# Side-chain changes in a minibinder against a bacterial methyltransferase domain

The target is a bacterial methyltransferase small domain-containing protein.

Target sequence: MGAAPHNRIHPHYGVFSPQRGEYVGLVAQALLPEPGDGQALCAFDIGTGTGVLSAVLARRGVAHVVATDLDPRALACALENLERLGVGGLADSPVQLLETSLFPPGLAHLIVCNPPWLPARPSSPIEHAVYDEGSAMLLGFLAGLAAHLAPLGEGWLIISDLAEHLGLRSRAELLDAIAAAGLVVRGRNDTKPVHGKAFDASDPLHAARAKEVTSLWRLAAAPVVH

Starting binder sequence: SEELERLVEAMEELTEAQNEASDYGEENAGSEDEEVIEEFDRLFSRFMDALGAWLDRTDELEEAGNDGIPEVFREFFFDN

The two are predicted to dock like this:
Amino acid sequence: MGAAPHNRIHPHYGVFSPQRGEYVGLVAQALLPEPGDGQALCAFDIGTGTGVLSAVLARRGVAHVVATDLDPRALACALENLERLGVGGLADSPVQLLETSLFPPGLAHLIVCNPPWLPARPSSPIEHAVYDEGSAMLLGFLAGLAAHLAPLGEGWLIISDLAEHLGLRSRAELLDAIAAAGLVVRGRNDTKPVHGKAFDASDPLHAARAKEVTSLWRLAAAPVVH
Amino acid sequence: SEELERLVEAMEELTEAQNEASDYGEENAGSEDEEVIEEFDRLFSRFMDALGAWLDRTDELEEAGNDGIPEVFREFFFDN
Repeated sequence: MGAAPHNRIHPHYGVFSPQRGEYVGLVAQALLPEPGDGQALCAFDIGTGTGVLSAVLARRGVAHVVATDLDPRALACALENLERLGVGGLADSPVQLLETSLFPPGLAHLIVCNPPWLPARPSSPIEHAVYDEGSAMLLGFLAGLAAHLAPLGEGWLIISDLAEHLGLRSRAELLDAIAAAGLVVRGRNDTKPVHGKAFDASDPLHAARAKEVTSLWRLAAAPVVH
Repeated sequence: SEELERLVEAMEELTEAQNEASDYGEENAGSEDEEVIEEFDRLFSRFMDALGAWLDRTDELEEAGNDGIPEVFREFFFDN
């Protein structure tokens, strides 16, 4: 904390998503895919941020987790957290970190991503086109997923419907993006909100948050038709 | 059982800690105010401690012979 002045920007603050905590339960509960042929289960955690999903997977017994992020501040935060939780920081730790854009090299039986759930709030037509940041990571994950899944593998997209309630992305647009990426939905696990802010019926954000449902979308590569 | 009760308590604490950190971060997104940064770090540290405790409680439940996520956990987090 007080080591040097340039350390005043704490890595935890810069990488923590303001998403609700219900996603931990989704990842803790979802049925892990079977790798087949006696192989150890390998997972990727795309845009790991704080490393929390990787930690849950490792504690569930996933043998190898490659957690990626483009931001070195995120990786420093994740390393600190994974060390505290006993699943990272050593050469033989189940979670290994990699600084890269989205996907590491290779295949995994399970690939998880919890992207930012909202695009930037637009204030002009140009901002609608420029500040859709959460969609960029979402769409990048979808576009690369099929190519990085091992046989019988699946992707877990963790995302809420907050953007839908705010009119920023429709359910149909999400489903179209999934299909366009060559993916099919194998299932979806939902959570209800467990906590809300003080009620204000005139504030659209408060009303949307009260109705927010967080989901784990189980995605698989669409069958190849020759 | 006693292990299940401790797990439920840890799940509630984890949810509260995560929501508090998330709400504060959203409310103060993009701030460079030193007091805001330090408060967020404090809230996030509490969240990570709560996660560790929750993971410890799941190990204890597994050691007591109840593998996987108990039904109470599903009810707490899921709409079914």

All structures and binding outcomes here are predictions from modeled complexes, not measurements.

## The binder's tail and first helix

The complex bearing F78S is likely about as tight as the starting one, so the change is dropped. Binder Phe78, in the C-terminal tail, lies against target Gly25, Leu26, Gln29 and Thr191. Serine gives up these contacts, but the binder shifts and its Met48 reaches target Arg84, which may compensate.

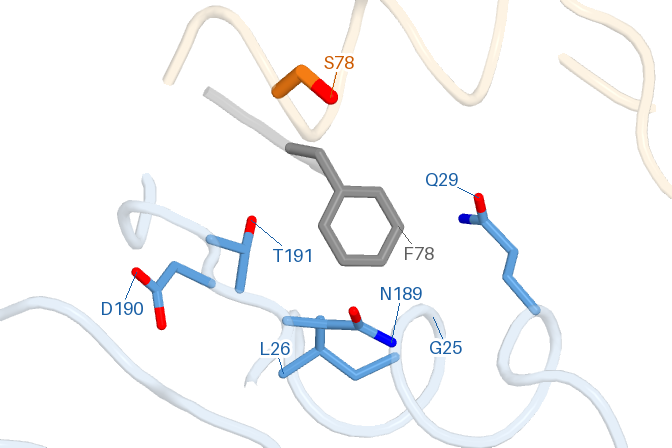
F78S beside target Gly25, Leu26, Gln29 and Thr191, with the old side chain gray, the new one orange and target residues blue. Here and below, any dashes link polar atoms that lie close in one sampled model; a bond that most other predictions lack is treated as absent in the text.

In the Q18W/S22V variant, the binder's predicted hold is essentially unchanged, and the starting design stays. In helix 1, Trp18 keeps glutamine's contacts with target Arg20 and Gly21, adds Tyr23 and hydrogen-bonds to the Gln19 backbone. Binder Val22 loses serine's contact with target Phe16, so gain and loss may cancel.

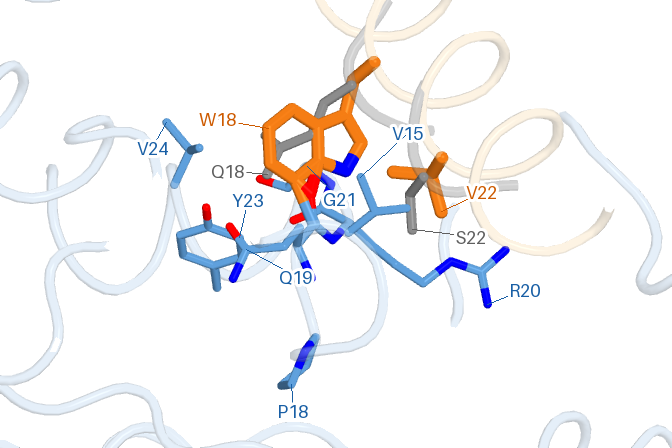
Q18W/S22V with target Gln19, Arg20, Gly21 and Tyr23.

## Target Arg84 and the loop around Phe16

As a result of S45D, predicted affinity increases greatly, making this the best design so far. Ser45, in binder helix 2, only grazes target Arg84, whereas aspartate forms a salt bridge with it. A second carboxylate near binder Asp49 plausibly suits this positive side chain. Binder Asp23 also gains a salt bridge to target Arg20.

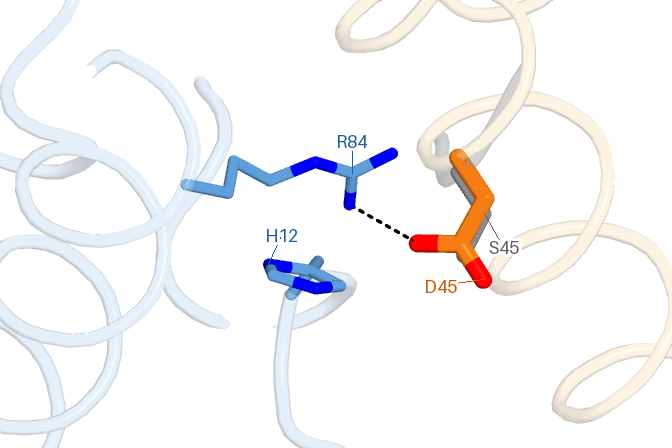
S45D with target His12 and Arg84.

Per the model, binding after N19Q/E32K/D41L/F78K moves sharply downward, and the changes are discarded. Binder Leu41 trades a hydrogen bond to target His10 for contact with Phe16, and binder Lys32 reaches target Ser124, but the binder's Gln19 and Lys78 lose their steady contacts. The binder shifts and both recently gained salt bridges break, a plausible cost that no single change can be blamed for.

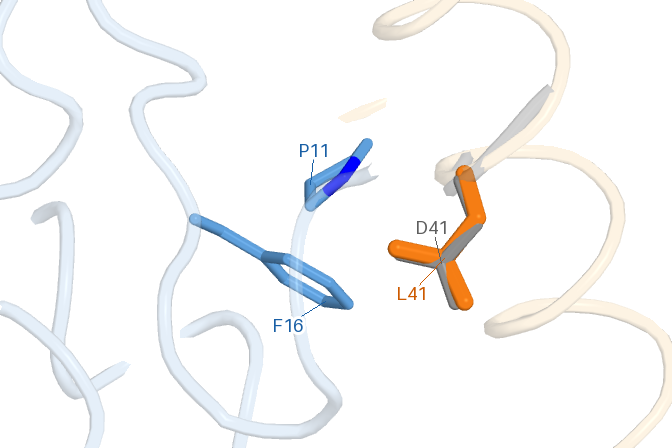
D41L with target Pro11 and Phe16, the old binder superimposed on the new pose.

The prediction for G25Y/D59E is that binding is up, and both changes are kept. Binder Gly25 scarcely reaches the target, while tyrosine lays its ring against target Tyr13, Phe16 and Pro18 and hydrogen-bonds to the Tyr13 backbone. Binder Glu59 preserves the salt bridge to target Arg59 and adds packing with its longer chain. Either change could contribute.

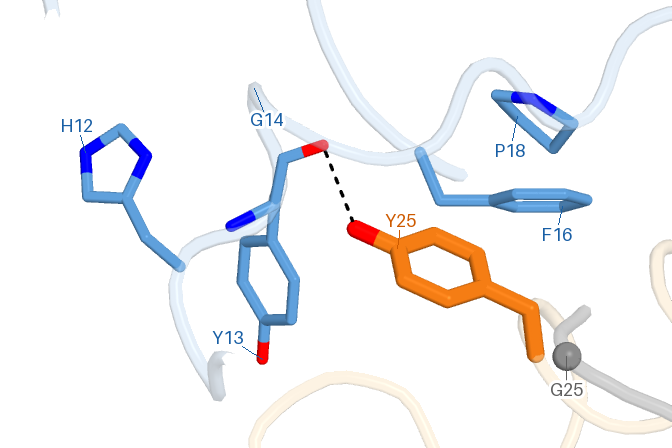
G25Y with target Tyr13, Phe16 and Pro18.

## Around target Gln29 and Arg59

Binding is modeled for L55A/F73L/F77M, which hurts it badly and is not kept. Binder Ala55 still touches target Arg59. In helix 3, Leu73 loses target Gln29, while binder Met77 moves to that glutamine from target Gly25 and Thr191. Shrinking three hydrophobic side chains together may explain why the binder shifts and loses helix 1 contacts too.

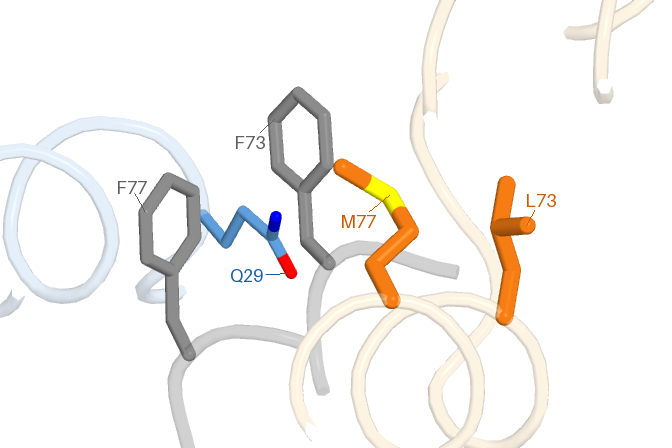
F73L/F77M with target Gln29, the old binder superimposed on the new pose.

The complex bearing F40I/E59M is likely far looser than with the best design so far, which stands. Binder Ile40 loses the contact that phenylalanine makes with target Phe16. Binder Met59 still lies against target Arg59 but cannot form a salt bridge. The costs of the lost ring and the lost charge cannot be separated.

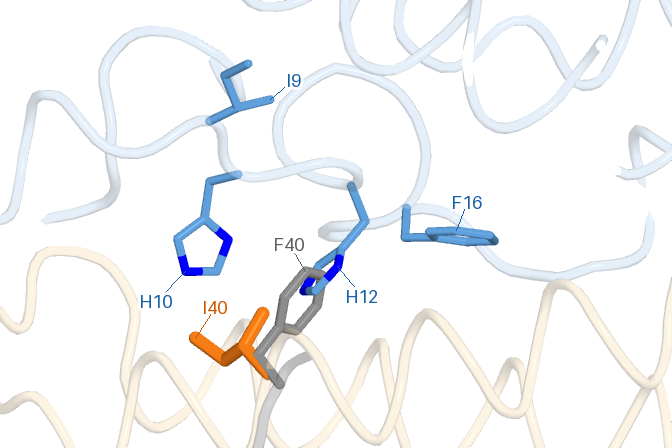
F40I with target His10, His12 and Phe16.

In the D56W variant, the binder's predicted hold is much weaker, so aspartate stays. Binder Asp56 forms a salt bridge with target Arg59, whereas tryptophan finds no lasting partner. This single change suggests that bulk cannot replace charge pairing here.

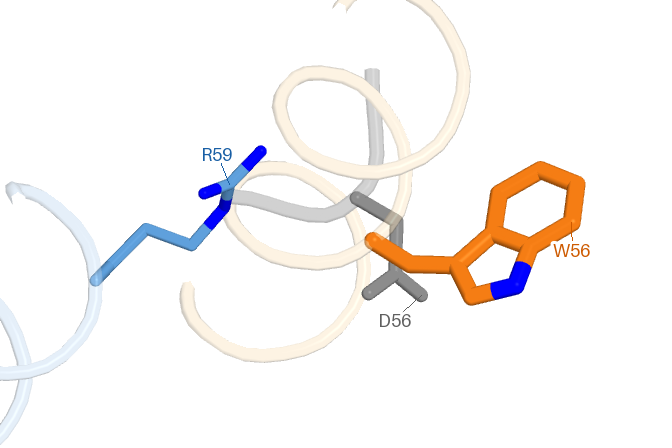
D56W with target Arg59.

## The target helix from Gly21 to Gln29

As a result of T15V/Q18H/N28H/E71Q, predicted affinity increases, and all four changes are carried forward. Unlike threonine, the similarly shaped but nonpolar binder Val15 settles against target Gly21, Glu22 and Val194. Binder His18 retains the hydrogen bond to target Tyr23, adds one to the Gln19 backbone and reaches Phe16. Binder His28 gains a backbone hydrogen bond with target Tyr13, while binder position 71 stays out of contact. A closer fit of helix 1 is the likely explanation.

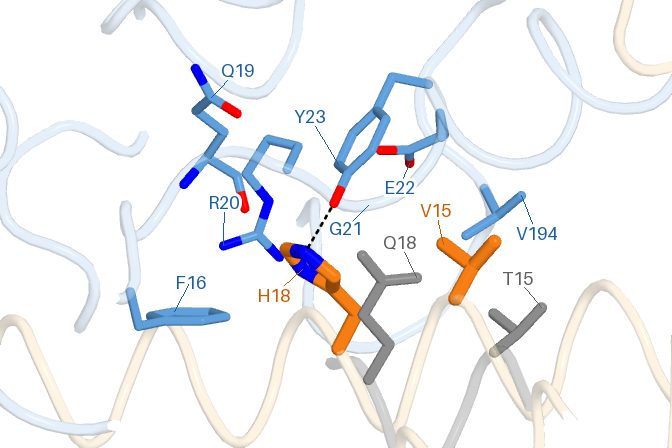
T15V/Q18H with target Phe16, Gln19, Gly21, Glu22, Tyr23 and Val194.

Per the model, binding after P70D moves neither up nor down, and proline stays. Pro70, in binder helix 3, has no stable target contact, and aspartate only brushes target Gln29. Gains and losses elsewhere appear to balance.

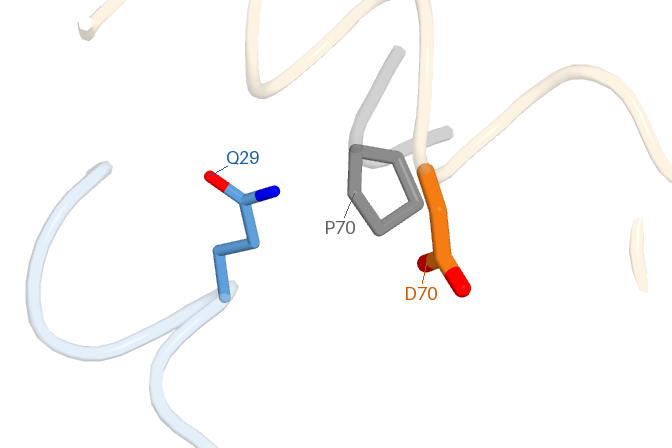
P70D with target Gln29.

## The faces of binder helices 1 and 2

The prediction for A21K/I37V/F76Y is that binding is far down, so none is kept. Binder Lys21 loses alanine's marginal contact with target Phe16, and the shorter binder Val37 keeps target Tyr13 but loses His10. Binder position 76 stays off the target. These modest local losses hardly explain so large a drop, though the binder's Met11 and Val15 also lose contacts.

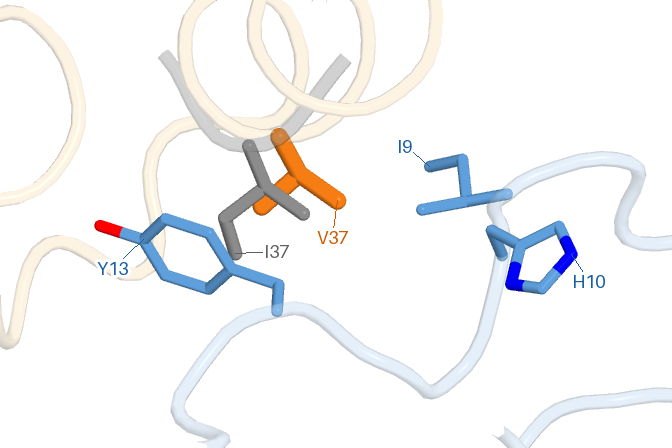
I37V with target Ile9, His10 and Tyr13.

Binding is modeled for E34F/E38N/D49K/L51F, which hurts it and is set aside. Binder Phe51 extends leucine's contact with target Val56 to Val24, Val52, Ala55 and Leu85. Binder Asn38 hydrogen-bonds to target His10, and binder Phe34 finds no partner. Binder Lys49, however, replaces a salt bridge to target Arg84 with a like charge, and the bridge from binder Asp56 to target Arg59 also goes. The electrostatic losses may outweigh the added packing.

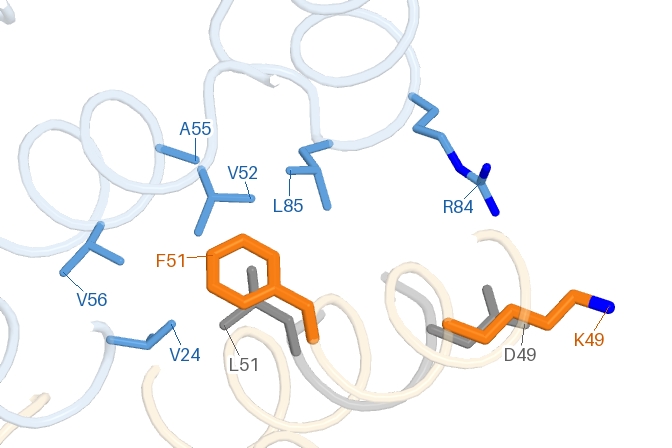
D49K/L51F with target Val24, Val52, Val56, Arg84 and Leu85.

The complex bearing E20G/E26D/E38A/F77M is likely no different in strength from that of the best design so far, which is retained. Binder positions 20 and 38 have little contact to lose, and binder Asp26 leaves target Pro18 but keeps the salt bridge to Arg209. Binder Met77 gives up most of phenylalanine's packing, which suggests that F77M alone need not account for the earlier drop with L55A/F73L/F77M.

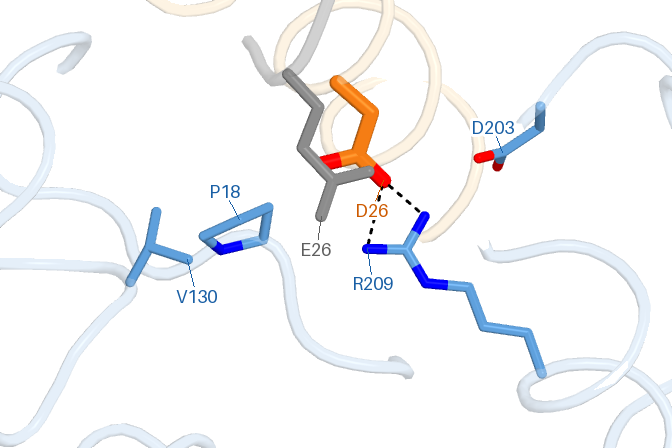
E26D with target Pro18 and Arg209.

In the N19H/V36F variant, the binder's predicted hold is weaker, and neither change is kept. Binder Phe36 makes fuller contact with target Tyr13, while binder His19 swaps a hydrogen bond to the target's Gly21 backbone for one to Glu22. The binder's Met11 and Val15 lose packing nearby, so the larger ring may unseat helix 1.

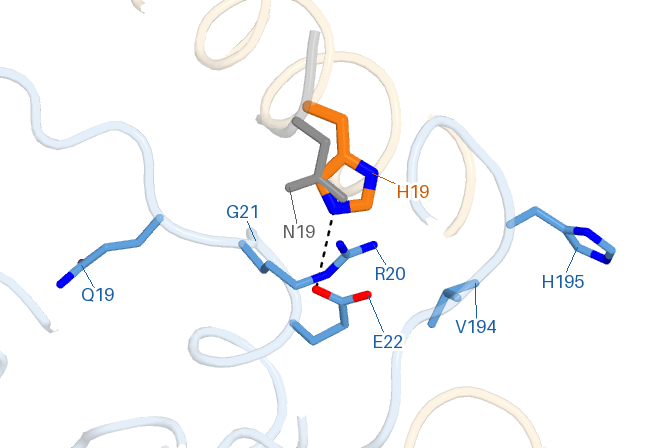
N19H with target Arg20, Gly21 and Glu22.

## Binder helix 3 and the nonpolar side of helix 2

As a result of E63A/P70D/F73M, predicted affinity increases, giving a new best design so far. Binder position 63 remains off the target, binder Asp70 only grazes target Gln29, and binder Met73 lies against that glutamine as phenylalanine does. These contacts do not explain the gain, and P70D alone is neutral. The benefit may be indirect, since the binder's Glu75 and Phe77 gain backbone hydrogen bonds with target Lys192.

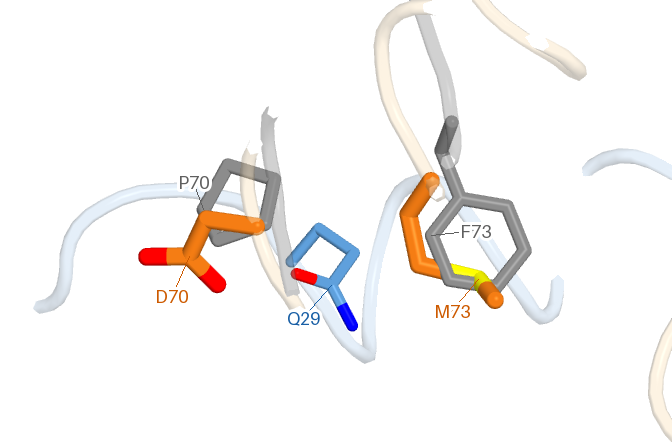
P70D/F73M with target Gln29.

Per the model, binding after M11I/F44P/E75S moves steeply downward, and the variant is discarded. Binder Phe44 nestles among target His12, Phe16, Thr50 and Asn81. Proline keeps only the Phe16 contact and, lacking an amide hydrogen, may distort helix 2. The binder also shifts, and its Ile11 and Ser75 lose target Gly25 and Lys192 respectively, so the cause may be shared.

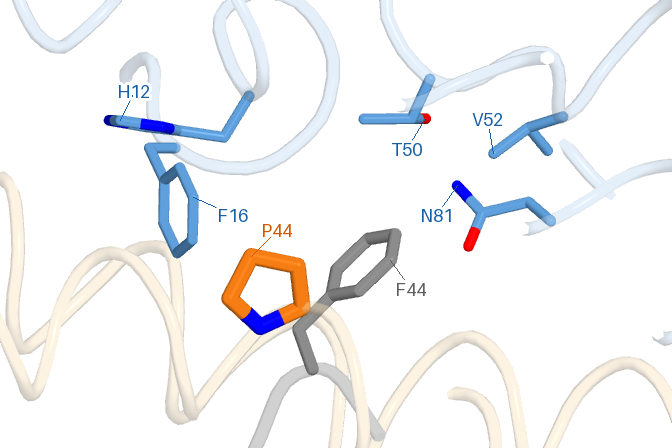
F44P with target His12, Phe16, Thr50 and Asn81.

The prediction for L55M is that binding is flat, so leucine stays. Binder Leu55 rests on target Arg59, and the longer methionine also reaches target Ala55 and Leu85. The binder's Asp56 and Glu59 lose their salt bridges to that arginine, perhaps offsetting the gain.

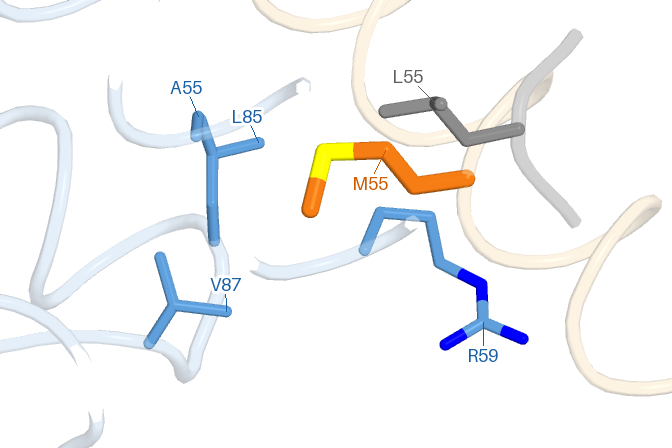
L55M with target Ala55, Arg59 and Leu85.

## The interface as a whole

The best design overall carries T15V/Q18H/G25Y/N28H/S45D/D59E/E63A/P70D/E71Q/F73M and is predicted to bind far better than the start.

Final binder sequence: SEELERLVEAMEELVEAHNEASDYYEEHAGSEDEEVIEEFDRLFDRFMDALGAWLDRTEELEAAGNDGIDQVMREFFFDN

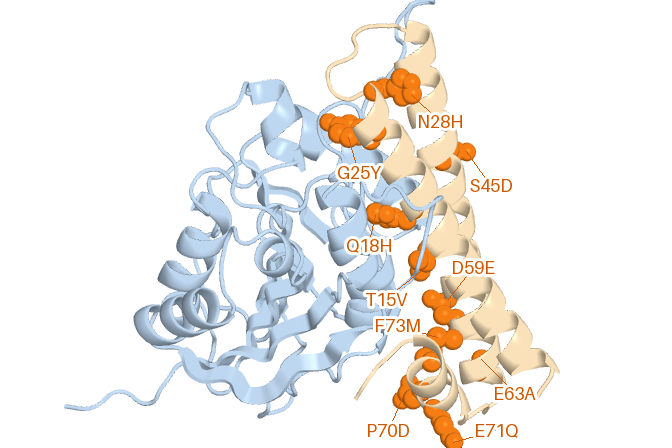
The final complex, with the target pale blue, the binder pale orange and side chains that differ from the start as orange spheres.

The predictions favor acidic side chains facing the target's arginines: binder positions 45 and 49 for Arg84, 56 and 59 for Arg59, 23 for Arg20, and 26 for Arg209. The evidence is clearest for binder Asp45 and Asp56, each tested by a single change.

They also favor aromatic rings at binder positions 25, 40 and 44 around target Phe16, and a close fit of binder Val15, His18 and Asn19 around target Gly21, although these preferences are inferred from combined changes. Near the binder's C-terminus, backbone hydrogen bonds to target Lys192 accompany better predicted binding, while the ring at binder position 77 or 78 can sometimes be lost at little cost.

The changes to avoid are those that remove or reverse the charges facing target Arg59 and Arg84, put proline in the middle of helix 2, or loosen helix 1. Added hydrophobic contact brings no predicted gain in the variants that lose salt bridges along the way.